# Reshaping a nanobody against FabZ

Our target is FabZ from Burkholderiales, the 3-hydroxyacyl-[acyl-carrier-protein] dehydratase of bacterial fatty acid synthesis. The site brings together a largely hydrophobic helix, the edge of a strand and nearby loops.

Here is the target: MNEPAVHLTRRVAHDHPAFAGHFPGQPLWPGVLLLAEVMEALQAAPALAARLGERPTLAQAKFLAPVGPGDTLVVLLYDEPRGLRFELRRGEVLAASGLLLPEAAA

And here is our starting nanobody: EVQLVESGGGLVQPGRSLTLSCAASGFISRYAIMGWYRQAPGKQRELVAAIFSSLIIQADSVKGRFTISRDNAKNSIYLQMNSLRPEDTALYYCALDNGDVDAIRAGNPDYWGQGTQVTVSS

Every structure and binding outcome here is a computed prediction, and none comes from an assay. Residues are numbered sequentially along each chain, without an antibody scheme.

At the start, the nanobody's CDR1 rests against the target's Ala18, His22, Val32 and Leu33. CDR2 covers the helix around target Leu35 and pairs backbone to backbone with target Pro56 and Leu58, while CDR3 reaches target Gly31, Val32 and Phe63. We compare each mutant with the reference, meaning the best design so far.

## Tryptophan in place of Ser54, phenylalanine in place of Gly99

We begin with tryptophan in place of Ser54 in CDR2 and phenylalanine in place of Gly99 in CDR3, a large predicted loss. Ser54 only grazes the target, whereas Gly99 makes backbone hydrogen bonds with target Gly31 and Val32. The mutant has no reliable pose, and either bulky ring could be responsible.

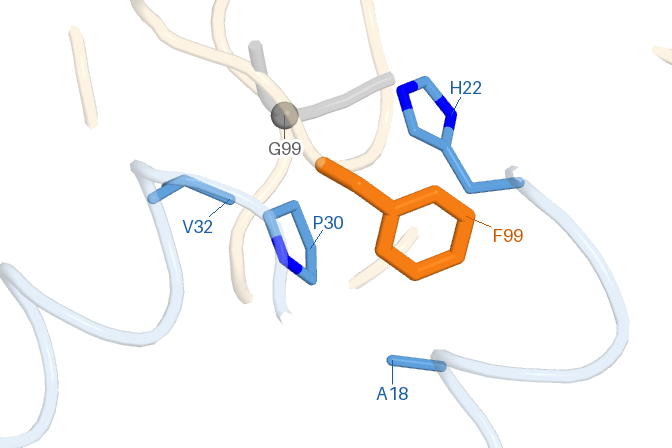
Phenylalanine in place of Gly99, with the old residue gray, the new one orange, and target Ala18, His22, Pro30 and Val32 blue. Each close-up shows one of several predicted models, with close polar atoms joined by dashes; some don't hold up in repeat predictions, and the text doesn't count them.

## Alanine in place of Ser29, glutamate in place of Asn98

With alanine in place of Ser29 in CDR1 and glutamate in place of Asn98 in CDR3, the mutant underperforms in silico. Ser29 has no lasting contact, and Asn98 just brushes target His22. The model cannot place this mutant confidently, and such sparse contacts do not tell us why.

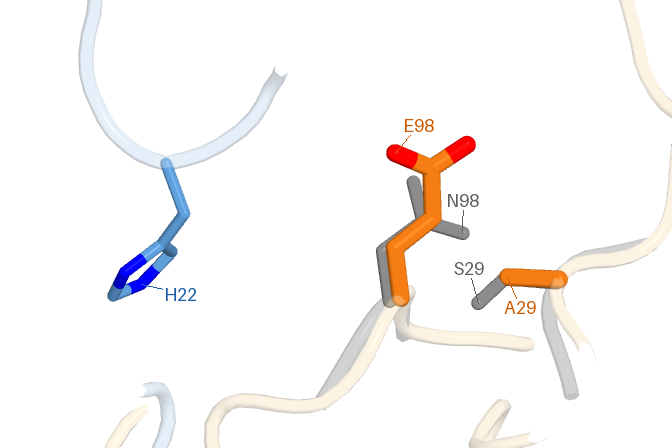
Glutamate in place of Asn98 and alanine in place of Ser29, with target His22.

## Isoleucine in place of Leu55

Isoleucine in place of Leu55 in CDR2 comes out ahead in the prediction and becomes the reference. Leucine touches target Leu35, Met39, Pro56 and Leu100; isoleucine keeps only the first two, and binder Arg105 loses its hydrogen bond to target Leu58. Branching nearer the backbone may suit this spot, but the contacts do not explain the gain.

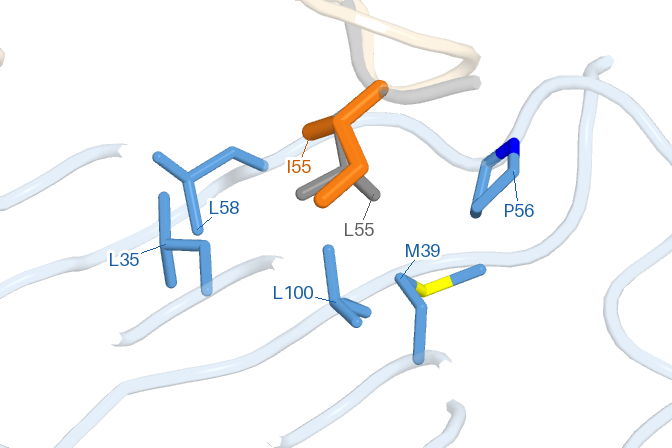
Isoleucine in place of Leu55, with target Leu35, Met39, Pro56, Leu58 and Leu100.

## Glutamate in place of Ile51

Glutamate in place of Ile51 in CDR2 leaves the prediction about level, so we keep isoleucine. A marginal contact with target Arg55 becomes a salt bridge, and binder Val101 reaches target Leu35. The cost of stripping water from two charges may offset their attraction.

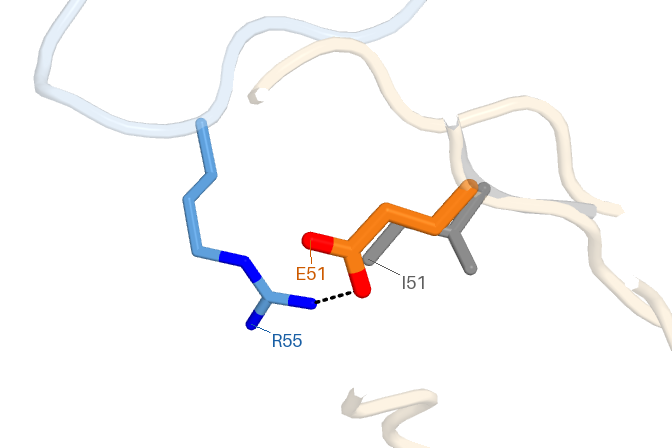
Glutamate in place of Ile51, with target Arg55.

## Histidine in place of Gly99

With histidine in place of Gly99, the nanobody is far less likely to bind, by the model. Where glycine bonds to the backbone of target Gly31 and Val32, histidine gives no trustworthy pose. Having no side chain probably lets glycine bring CDR3 close to the start of the helix.

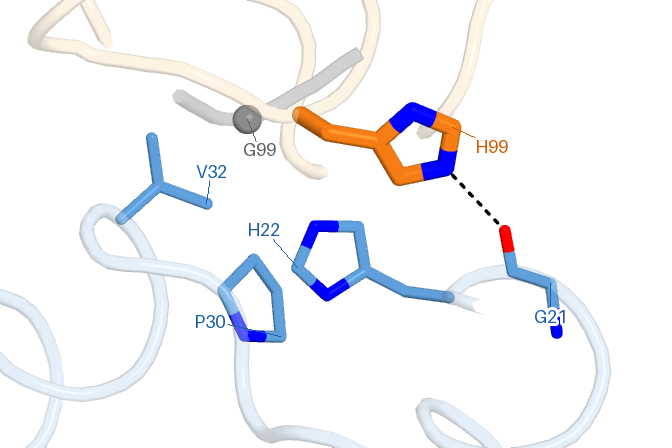
Histidine in place of Gly99, with target Gly21, His22, Pro30 and Val32.

## Glutamate in place of Ile51, leucine in place of Gly99

Pairing glutamate in place of Ile51 with leucine in place of Gly99 gives a predicted loss. The salt bridge to target Arg55 appears again, while leucine trades glycine's backbone bonds for packing against target His22 and Pro30. Since the glutamate alone is about neutral, leucine is the likely cause.

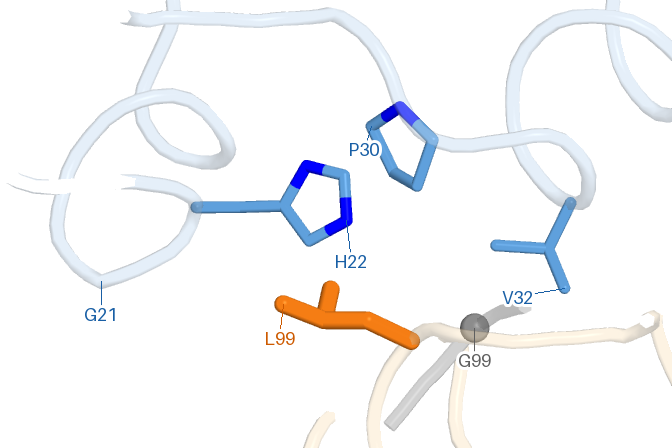
Leucine in place of Gly99, with target Gly21, His22, Pro30 and Val32.

## Valine in place of Tyr31, leucine in place of Ile55

Now take valine in place of Tyr31 in CDR1 and leucine in place of Ile55: this mutant comes out behind in the prediction. The smaller valine keeps target Leu33 but exchanges Ala18 for Val32, and leucine recovers its earlier contacts. Because leucine also undoes a predicted gain, we cannot judge valine separately.

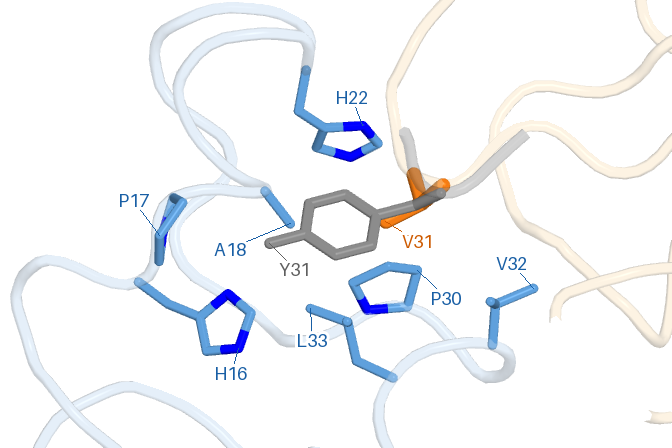
Valine in place of Tyr31, with target residues including Ala18, His22, Val32 and Leu33.

## Aspartate in place of Asn98

Aspartate in place of Asn98 outperforms the reference in silico, and we carry it forward. Asparagine only skims target Pro30, whereas aspartate sits against target His22 and hydrogen-bonds to it through both backbone and side chain. Binder Tyr31 also gains contact with that histidine and a bond to the backbone of target Ala18. A carboxylate is a strong acceptor, which plausibly suits the histidine.

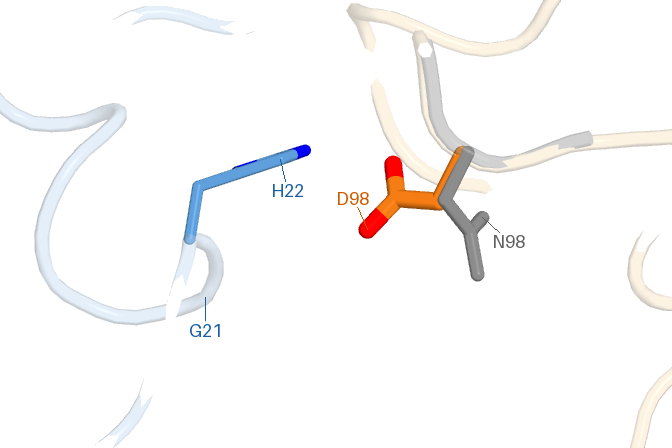
Aspartate in place of Asn98, with target Gly21 and His22.

## Glutamine in place of Ile56

Glutamine in place of Ile56 in CDR2 is roughly a tie in silico, so the reference stands. Glutamine gives up packing on target Arg55, bonds to its backbone and engages target Thr57. Both residues keep the backbone pairing with target Pro56 and Leu58, which may matter more than the side chain.

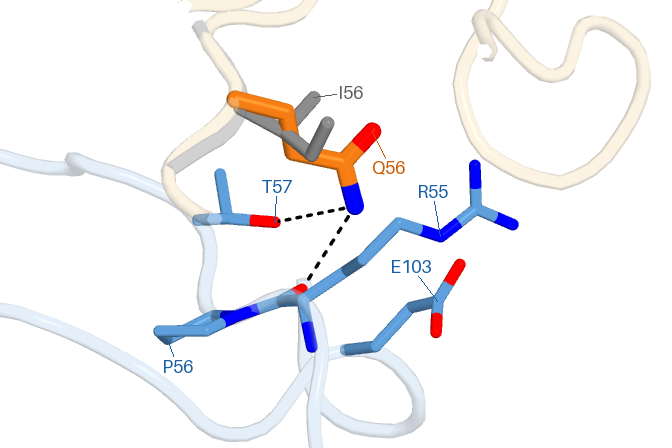
Glutamine in place of Ile56, with target Arg55, Pro56, Thr57 and Glu103.

## Isoleucine in place of Phe52, asparagine in place of Ser53

Staying in CDR2, isoleucine in place of Phe52 and asparagine in place of Ser53 bring a predicted gain, and both enter the reference. Phenylalanine contacts target Val32, while isoleucine also reaches Leu35. Asparagine lightly touches target Val32 and Ala36, where serine has no steady partner, and binder Ile55 adds target Leu58 and Leu100. The loop seems to fit better, though neither substitution can take sole credit.

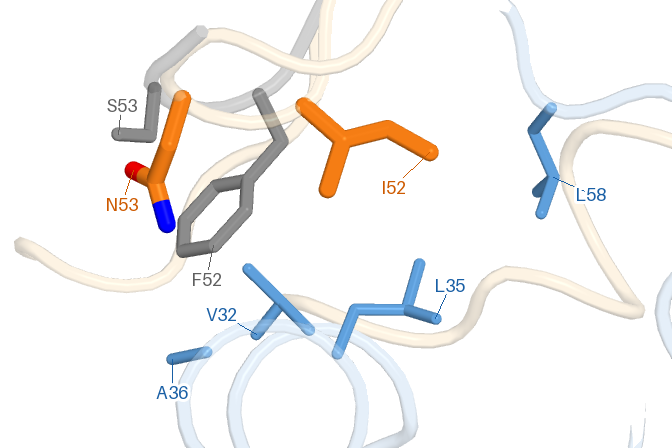
Isoleucine in place of Phe52 and asparagine in place of Ser53, with target Val32, Leu35, Ala36 and Leu58.

## Glutamate in place of Tyr31, leucine in place of Gly99

The mutant with glutamate in place of Tyr31 and leucine in place of Gly99 falls far behind in the prediction. Tyrosine spans target Ala18, His22, Val32 and Leu33; glutamate keeps only Val32. Leucine again forfeits glycine's backbone bonds. A charge on a mostly nonpolar patch may add to that cost, but we cannot separate the two.

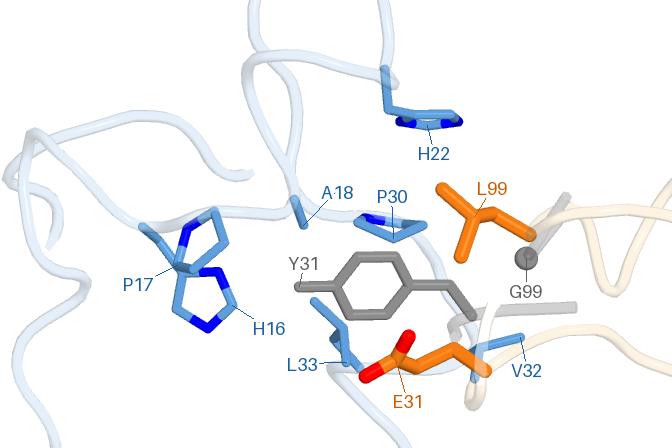
Glutamate in place of Tyr31 and leucine in place of Gly99, with target residues including Ala18, His22, Pro30 and Val32.

## Tyrosine in place of Gly99

Tyrosine in place of Gly99 underperforms by a wide margin in silico. The ring lies against target Ala18, Gly21, His22 and Pro30, but the backbone bonds disappear and binder Tyr31 loses several contacts. New packing apparently cannot make up for glycine's close approach.

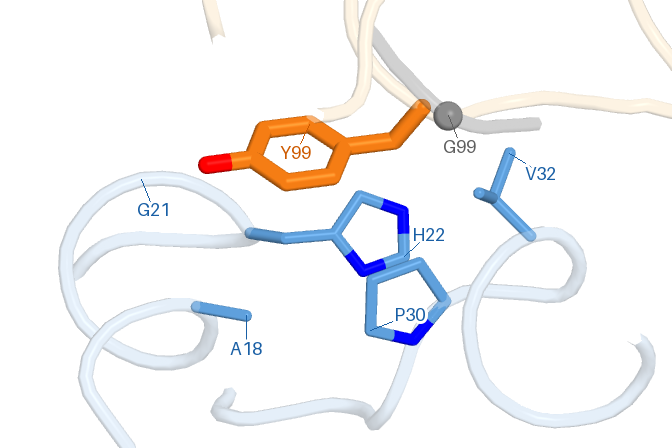
Tyrosine in place of Gly99, with target Ala18, Gly21, His22, Pro30 and Val32.

## Threonine in place of Val101

Further along CDR3, threonine in place of Val101 is a large predicted loss. Both residues touch target Gly31 and Phe63, yet binder Tyr31, Ile33 and Asp98 each lose an interaction. Threonine has nearly valine's shape, with a hydroxyl replacing a methyl, so polarity in a hydrophobic spot is the likely problem.

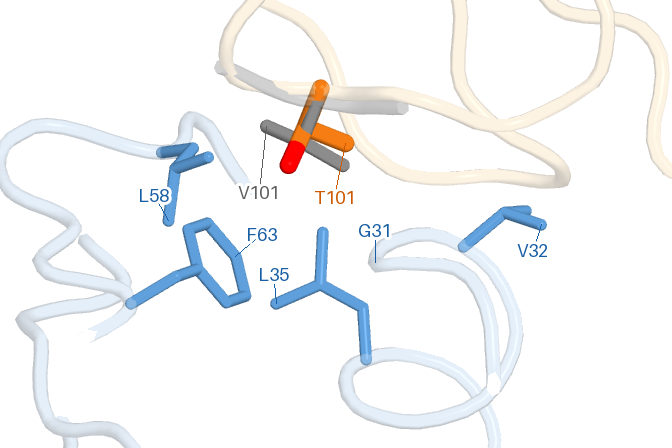
Threonine in place of Val101, with target Gly31, Val32, Leu35, Leu58 and Phe63.

## Asparagine in place of Asp98

Asparagine in place of Asp98 makes the nanobody less likely to bind, by the model. Both hydrogen bonds to target His22 give way to a faint contact. This reversal supports our reading that the carboxylate helps anchor the loop.

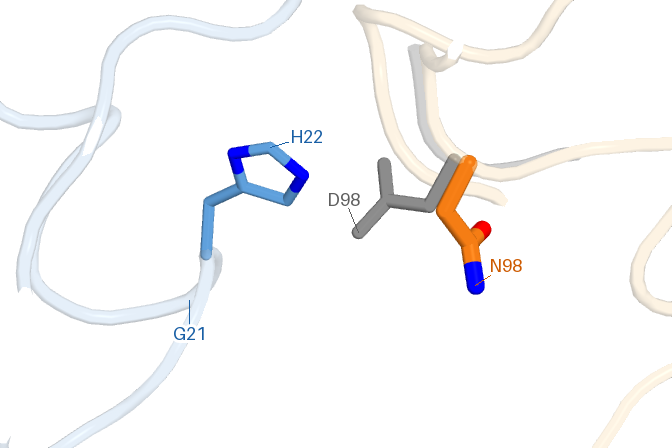
Asparagine in place of Asp98, with target Gly21 and His22.

## Tryptophan in place of Ile52

Tryptophan in place of Ile52 comes out behind in the prediction. It keeps target Val32 but swaps Leu35 for Ala36, and binder Ile55 loses target Leu35 and Leu58. Despite new contacts elsewhere in CDR2, the large ring probably disturbs the fit against these leucines.

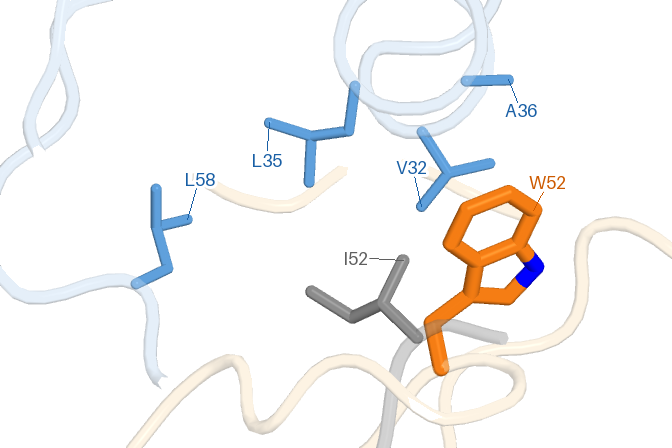
Tryptophan in place of Ile52, with target Val32, Leu35, Ala36 and Leu58.

## Valine in place of Ile57

With valine in place of Ile57 in CDR2, the prediction hardly moves, and isoleucine stays. Either side chain rests on target Leu58, so the extra carbon appears dispensable. New CDR3 contacts with target Leu35 and Ala61 bring no evident benefit.

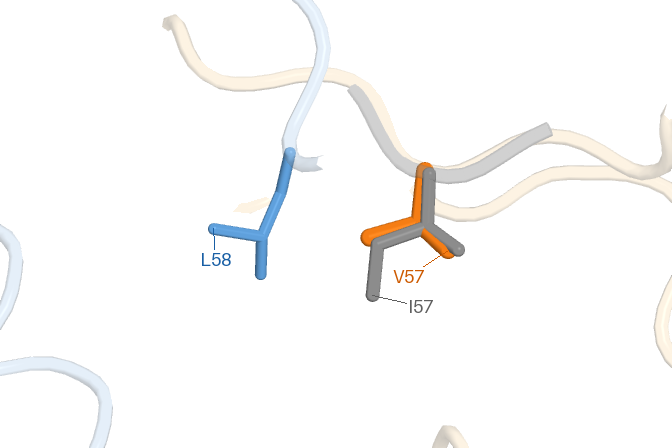
Valine in place of Ile57, with target Leu58.

## Glutamine in place of Val101

Glutamine in place of Val101 leaves the mutant far less likely to bind, by the model. Valine nestles against target Gly31 and Phe63, but glutamine yields no dependable pose to inspect. We can infer that a longer, polar side chain suits this surface poorly.

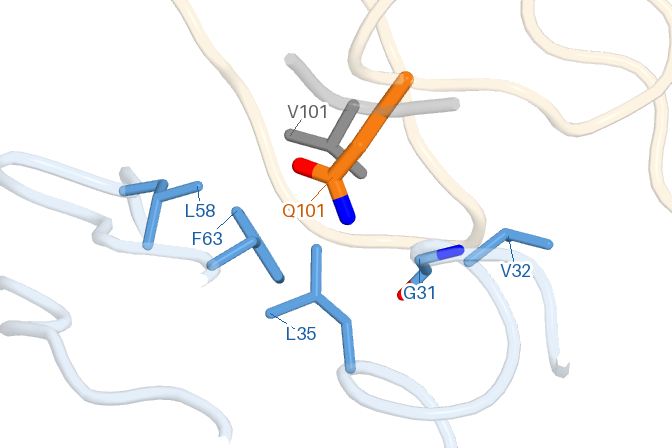
Glutamine in place of Val101, with target Gly31, Val32, Leu35, Leu58 and Phe63.

## Isoleucine in place of Val101

Isoleucine in place of Val101 is a predicted loss. It keeps target Gly31 and Phe63 and adds Leu35, but binder Asp102 leaves target Phe63 and binder Tyr31 loses two interactions. Even one extra carbon may shift the neighbouring loops, although it costs less than either polar substitution.

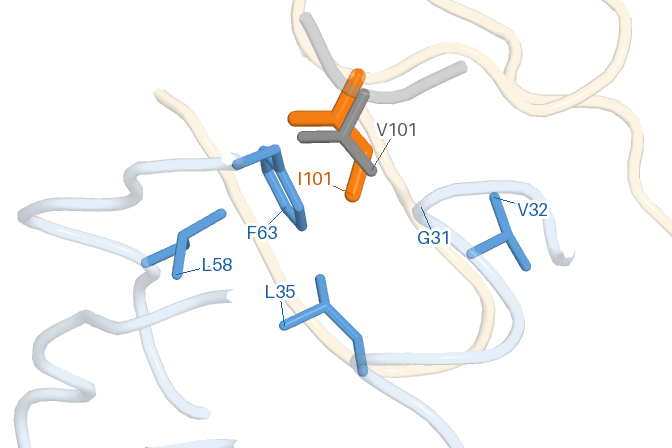
Isoleucine in place of Val101, with target Gly31, Val32, Leu35, Leu58 and Phe63.

## What FabZ wants from a binder

The best design of the series carries Ile52, Asn53, Ile55 and Asp98. It comes out far ahead of the start in the prediction, with a confidently modelled interface.

Its sequence is: EVQLVESGGGLVQPGRSLTLSCAASGFISRYAIMGWYRQAPGKQRELVAAIINSIIIQADSVKGRFTISRDNAKNSIYLQMNSLRPEDTALYYCALDDGDVDAIRAGNPDYWGQGTQVTVSS

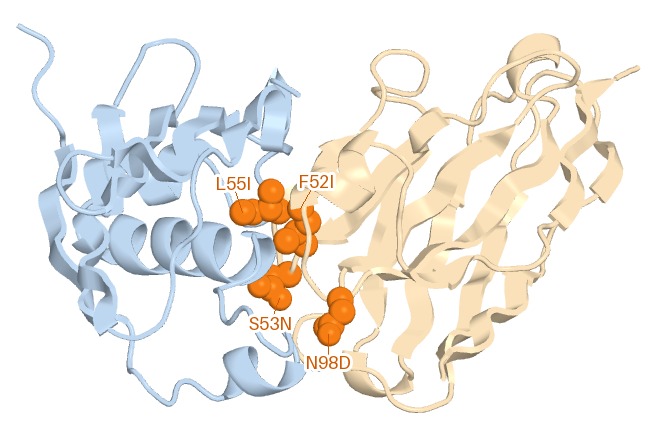
The whole final complex, with the target pale blue, the binder pale orange and side chains that differ from the start as orange spheres.

In CDR3, the predictions favor glycine at 99 for backbone bonds to target Gly31 and Val32, aspartate at 98 for target His22, and a small, nonpolar valine at 101 against target Phe63. In CDR1, Tyr31 spreads its ring from target Ala18 to Leu33, although no mutant tests it alone.

In CDR2, they favor branched aliphatic side chains on the hydrophobic helix: isoleucine at 55, and isoleucine at 52 accompanied by Asn53. Binder positions 56 and 57 tolerate the substitutions tried, which preserve the backbone pairing and the nonpolar contact with target Leu58.

The predictions argue against bulky side chains at binder position 99, polarity or added size at 101, and tryptophan at 52. They also show that an extra salt bridge or more packing need not help, especially when it costs existing backbone hydrogen bonds.